A nanobody against an Acinetobacter AMP-dependent synthetase/ligase protein

The target is an AMP-dependent synthetase/ligase domain-containing protein from Acinetobacter, possibly just one domain of it. Its site combines a helical face with largely hydrophobic strands and neighboring acidic loops. All structures and binding effects here are computed, not measured, and may be mistaken.

Target sequence: MMTALFERISLQAHQYPQREAVVTAQATLSYAELQRRIELLSASFMQLNLRRLTLWGVNSIDWIVVDLAAQKAGMTVIPVPLFFTAAQVRHLLSDSRTELLCILDESFSAPEWLLNLAKDMSRDEISI

Starting nanobody: EVQLVESGGGLVQPGGSLRLSCVGSGRIFKYSILGWYRQAPGQEPEFLARISSSGTADYADSVKGRFTISRDLAKSTVYLQMDYLKPEDTAVYYCNANRGRLIPIAWGQGTQVTVSS

Folding the sequences together gives this model.
């Protein structure tokens, strides 16, 4: 359930909550905030009761949070190569049996076909 | 894109009631699954309630019958009515919004609820 990396993050958040845990060109996240985001997102993933998610996006704080939260919730994370075409992504989703397509679009880089694919996967009663 | 602000927390005696509010921005509330979670110090977060985009509510067993989730789409607000509060309900309460299969999930800073005599 928990990864060794999340265990280390949790220890650091306890000991040094304000220390910088993740630094990118765009943002900085403390250990306390990183732990909080992972824990809350993991709890929400557990409510979906899904086994697999496919993750599309560039490296970011959100990538790290989603990756670790999903692993903490016992889900398998399947990264999508950013150069994949629509056909390749559809094949990946089918082959992986993924039930959740997570798109990190903070940089507004997601192609329209990918956003449309995500809509096609939605149902009226869908939870993330 | 979705920003959430929780309010309505406070100090209440056992058996009392509180209504939490969570105000969002934009019109995506009607397409979002809205939920409430809580976290006590040193504990894992706990799912409490969610309301789907179609208006169907679902509750954790620990709060079923005591807590009620509702929403007002015109005000972009989701509520958590909490009745018969117990000391065990003491925690920071968070709302969230999820949109279909698209991430990220929006979270607020939380609102403290303290139940003590």
């Amino acid at each position: 359930m928990m990864t060794a990396l999340f265990e280390r993050i949790s220890l650091q958040a306890h000991q040094y909550p304000q220390r910088e845990a993740v630094v990118t060109a765009q943002a900085t996240l403390s250990y306390a905030e990183l732990q909080r985001r992972i824990e809350l997102l993991s709890a929400s993933f557990m409510q979906l009761n899904l086994r697999r998610l496919t993750l599309w996006g560039v490296n970011s704080i959100d990538w790290i949070v989603v990756d670790l939260a999903a692993q903490k919730a016992g889900m398998t994370v399947i990264p999508v190569p950013l150069f994949f075409t629509a056909a390749q992504v559809r094949h990946l989703l089918s082959d992986s049996r993924t039930e959740l397509l997570c798109i990190l679009d903070e940089s507004f880089s997601a192609p329209e076909w990918l956003l449309n694919l995500a809509k096609d996967m939605s149902r009226d009663e869908i939870s993330i | 894109e979705v920003q959430l602000v929780e309010s309505g927390g406070g100090l209440v005696q056992p058996g009392g009631s509180l209504r939490l509010s969570c105000v969002g921005s934009g019109r995506i509330f009607k397409y979002s699954i809205l939920g409430w979670y809580r976290q006590a110090p040193g504990q894992e977060p706990e799912f409490l309630a969610r309301i789907s985009s179609s208006g169907t509510a679902d509750y954790a067993d620990s709060v079923k019958g005591r807590f009620t989730i509702s929403r007002d789409l015109a005000k972009s607000t989701v509520y958590l009515q909490m009745d018969y509060l117990k000391p065990e309900d003491t925690a920071v309460y968070y709302c969230n919004a999820n949109r279909g299969r698209l991430i990220p999930i929006a979270w607020g800073q939380g609102t403290q609820v303290t139940v003590s005599s």

Both chains are numbered sequentially, without an antibody numbering scheme. At the outset, the nanobody's framework lies against the target's helical face around Leu40, while its third binding loop, CDR3, meets target strand residues Leu100 to Leu104. Each mutant is made from, and compared with, the best design so far, called the template.

1. The first mutant has alanine in place of Ile33 and tryptophan in place of Arg101. It is predicted to bind less favorably than the template. Binder Ile33, in CDR1, has no steady contact, whereas Arg101, in CDR3, hydrogen-bonds to the backbone of target Glu99 and lies against target Leu100 and Met121. The mutant has no reliable pose, and the two mutations' effects cannot be separated.

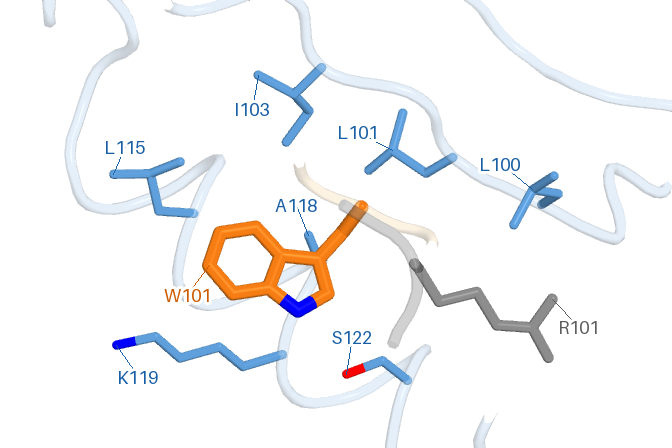
Tryptophan in place of Arg101 near target Leu100, Leu101 and Ala118, with the old side chain gray, the new one orange and target residues blue. Dashes in these pictures mark polar contacts in a single prediction; the text follows the consensus of the predictions, so the two can differ.

2. With glycine in place of Arg101, predicted engagement of the target wanes. No dependable pose emerges. Glycine removes both the polar tip and the long stem, which may matter more than relieving the like-charge approach to target Arg123.

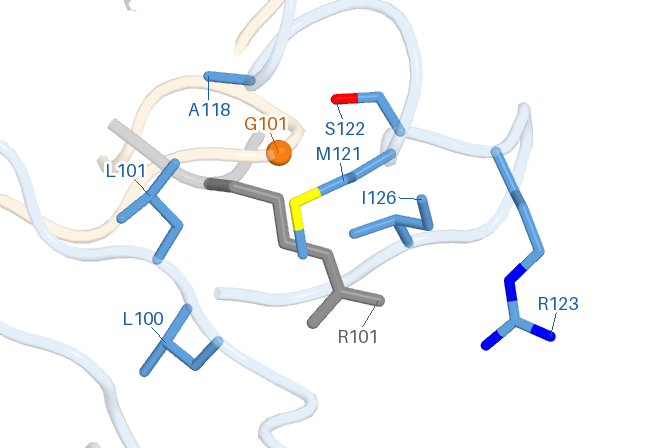
Glycine in place of Arg101, laid onto the earlier pose, near target Leu100, Met121 and Arg123.

3. With isoleucine in place of Arg101, the interface is expected to weaken. The pose is again uncertain. Since neither glycine nor a hydrophobic side chain serves, the position probably needs arginine's combination of reach and hydrogen bonding.

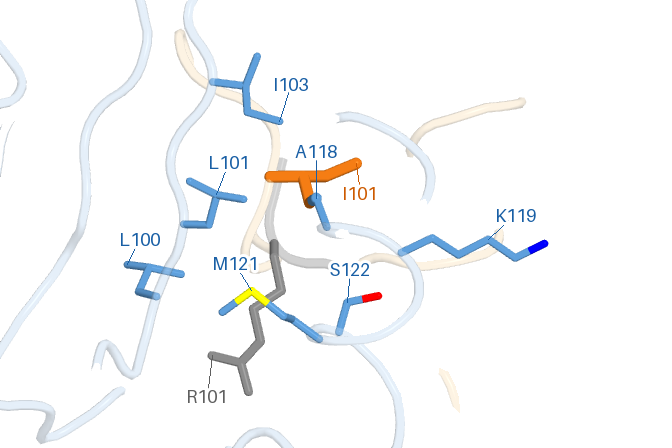
Isoleucine in place of Arg101, near target Leu100, Ala118 and Met121.

4. The mutant with asparagine in place of Arg99 is computed to bind about as favorably as the template. This CDR3 arginine only grazes target Ile128, and asparagine makes no steady contact. The pose shifts, binder Trp107 gaining target Leu41 while binder Arg101 loses target Leu100, perhaps an even trade. The template stands.

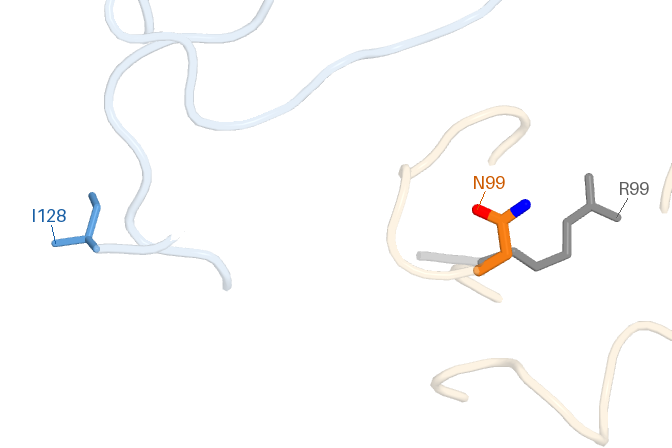
Asparagine in place of Arg99, with target Ile128.

5. With valine in place of Arg99, modelled engagement declines. The complex has no reliable pose, and losing a marginal contact hardly explains this, since asparagine is tolerated. A branched, nonpolar side chain may suit the loop's shape poorly.

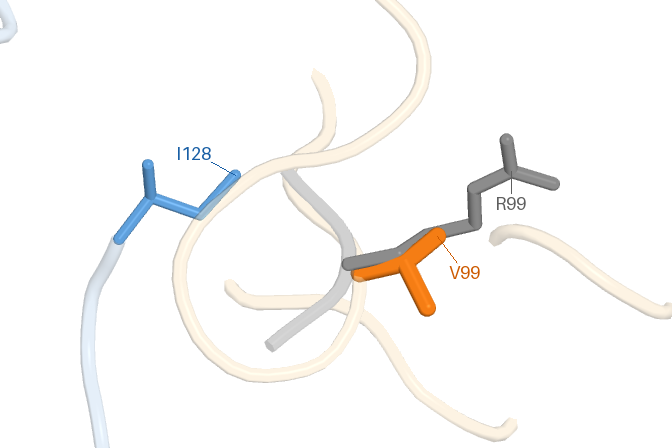
Valine in place of Arg99, laid onto the earlier pose, with target Ile128.

6. With arginine in place of Pro104, the interface is predicted to strengthen. The CDR3 proline merely brushes target Asp62 and Ile103, whereas arginine forms a salt bridge with target Asp105. The charge pairing plausibly outweighs the contact between binder Arg101 and target Leu100 that is lost as the pose shifts. This mutant becomes the template.

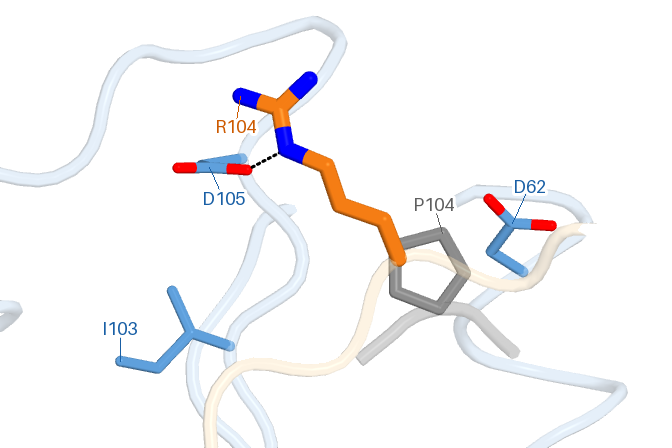
Arginine in place of Pro104, with target Asp62, Ile103 and Asp105.

7. In simulations, the mutant with proline in place of Gly100 is predicted to bind about as well as the template. Glycine, in CDR3, scarcely reaches target Ile128; proline rests against target Ser122 in a shifted pose. The added contact brings no clear benefit, and glycine stays.

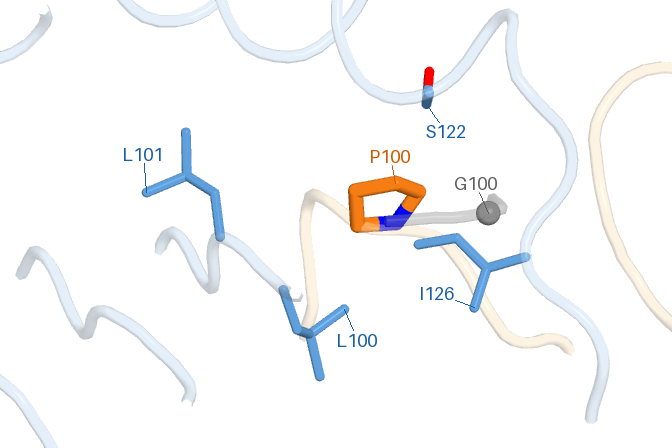
Proline in place of Gly100, with the old binder laid onto the new pose, near target Leu100, Ser122 and Ile126.

8. With alanine in place of Asn98, computed engagement wanes. The CDR3 asparagine has no steady partner, yet alanine meets target Ile128. As the pose shifts, binder Tyr37 also hydrogen-bonds to target Ser44, and binder Arg101 reaches target Ala118 and Lys119. These gains leave the decline unexplained; asparagine may help shape the loop.

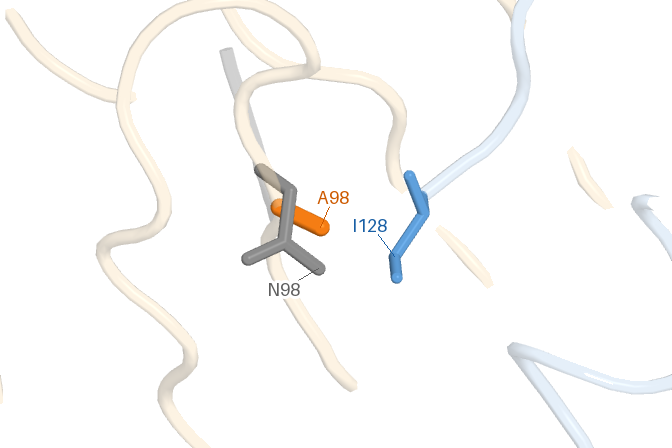
Alanine in place of Asn98, with target Ile128.

9. With glycine in place of Ser53, the interface is expected to be neither stronger nor weaker. Neither residue at this CDR2 position holds a steady contact with the target, and serine is retained.

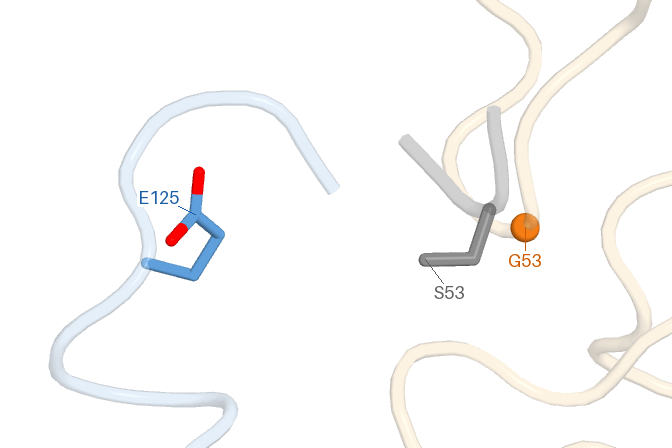
Glycine in place of Ser53, with target Glu125.

10. The mutant with phenylalanine in place of Ile103 roughly matches the template in modelled binding. The CDR3 isoleucine sits against target Leu100 and Cys102. The ring keeps Cys102 but exchanges Leu100 for target Leu41 and Phe45, while binder Arg50 gains a hydrogen bond to the backbone of target Gln47. This hydrophobic patch seems to accept extra bulk without rewarding it, and isoleucine stays.

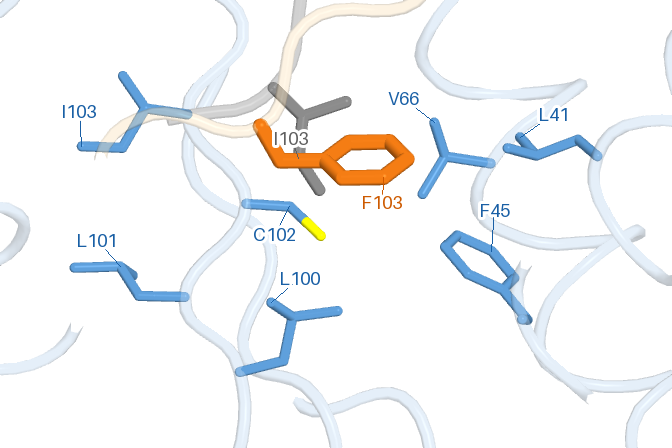
Phenylalanine in place of binder Ile103, near target Leu41, Phe45, Leu100 and Cys102.

11. With aspartate in place of Ser32 and lysine in place of Asp58, predicted engagement intensifies. Binder position 32, in CDR1, has no steady contact before or after. In CDR2, Asp58 has none either, and lysine only skims target Ile128. Elsewhere, binder Arg50 settles on target Ile128 and binder Arg99 on target Ser122, though binder Glu1 nears the like-charged target Asp105. The benefit may be indirect and cannot be assigned to either mutation. Both enter the template.

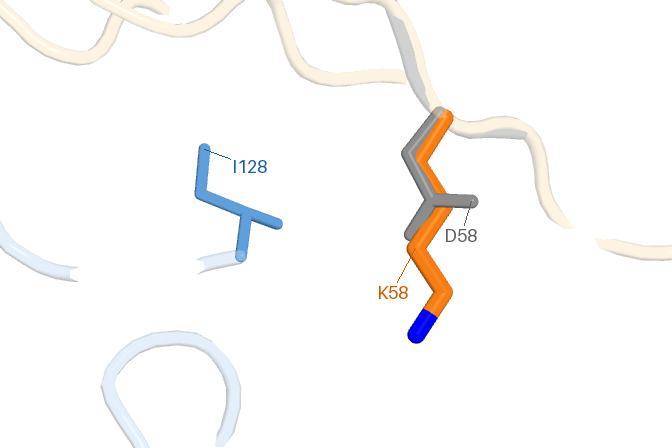
Lysine in place of Asp58, with the old binder laid onto the new pose, near target Ile128.

12. With phenylalanine in place of Arg50, the modelled interface weakens. This CDR2 arginine hydrogen-bonds to target Gln47 and lies against target Ile128. The ring preserves the nonpolar contact but cannot supply the hydrogen bond, a likely cause of the decline. Binder Tyr37 also loses target Gln47, and binder Arg99 loses target Ser122.

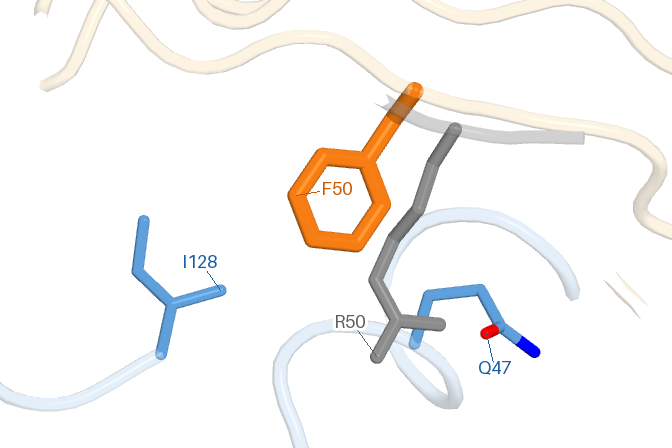
Phenylalanine in place of Arg50, with target Gln47 and Ile128.

13. The mutant with asparagine in place of Arg50 and tyrosine in place of Gly100 is predicted to bind less favorably than the template. Asparagine, polar but short, hardly reaches target Gln47 and gives up target Ile128. Tyrosine exchanges glycine's glancing contacts around target Met121 to Ile126 for one with target Leu100. Binder Arg101 loses its backbone hydrogen bond to target Met121 and its contact with target Asp124. Either mutation could be responsible.

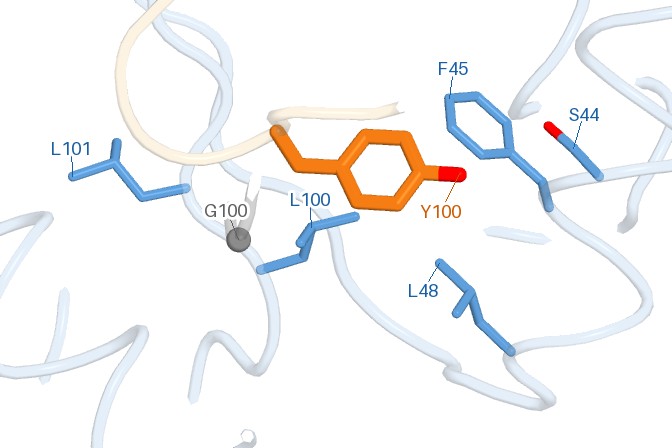
Tyrosine in place of Gly100, with the old binder laid onto the new pose, near target Phe45, Leu48 and Leu100.

14. With isoleucine in place of Lys58, computed engagement falls. Lysine's light touch on target Ile128 disappears, as do the backbone bond from binder Arg101 to target Met121 and the contact of binder Leu102 with target Ser122. Lysine may therefore support CDR3 indirectly, although this does not establish its share in mutant 11.

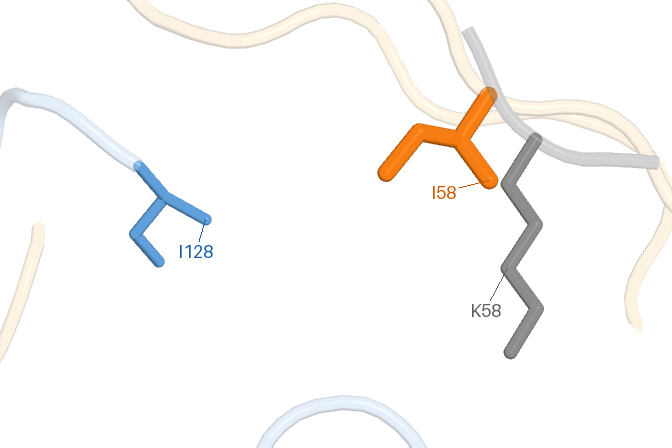
Isoleucine in place of Lys58, with target Ile128.

15. With leucine in place of Ile103, the interface is predicted to become stronger. In the current template, the isoleucine contacts target Phe45, Leu100 and Cys102 and forms a backbone hydrogen bond with target Leu101. Leucine keeps these and adds a backbone bond to target Ile103. Binder Arg101 gains a salt bridge to target Asp124, binder Asn98 meets target Leu48, and binder Leu102 meets target Met121. Moving the branch point away from the backbone may let the loop pair more closely with the target's strand. The mutation is kept.

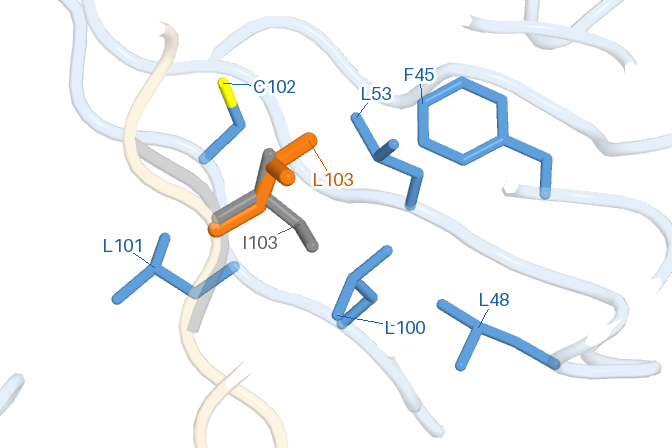
Leucine in place of binder Ile103, near target Phe45, Leu100, Leu101 and Cys102.

Mutant 15 is the best design overall, predicted to bind far better than the starting nanobody, with a confidently modelled interface. It carries aspartate in place of Ser32, lysine in place of Asp58, leucine in place of Ile103 and arginine in place of Pro104.

Final nanobody: EVQLVESGGGLVQPGGSLRLSCVGSGRIFKYDILGWYRQAPGQEPEFLARISSSGTAKYADSVKGRFTISRDLAKSTVYLQMDYLKPEDTAVYYCNANRGRLLRIAWGQGTQVTVSS

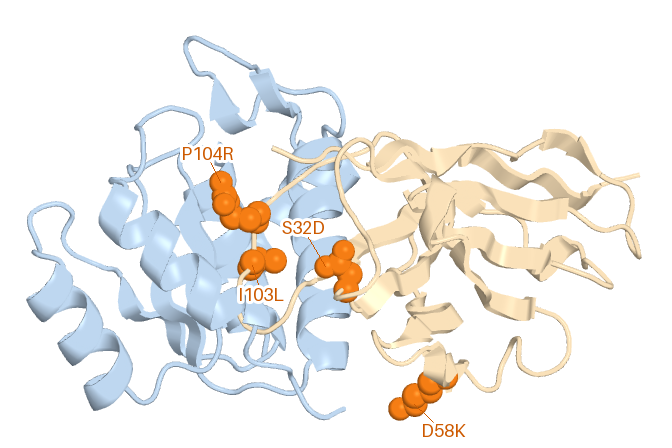
The final complex, with the target pale blue, the binder pale orange and side chains that differ from the start as orange spheres.

Against this target, the predictions favor a CDR3 that pairs its backbone with the target's strand and sets hydrophobic side chains between charged ones. Leucine at binder position 103 suits the patch of target Phe45, Leu100 and Cys102, flanked by binder Arg101 and Arg104, which reach target Asp124 and Asp105. Binder position 50 favors arginine, which both bonds to target Gln47 and covers target Ile128, and the Asp32 and Lys58 pair is worth keeping. Framework residues Tyr37, Pro45, Tyr94 and Trp107 cover the target's helical face, though none is tested by mutation.

The predictions argue against glycine or isoleucine at binder position 101, phenylalanine at 50, isoleucine at 58, alanine at 98 and valine at 99. Added contacts alone are an unreliable guide, and residues that hardly touch the target can still matter.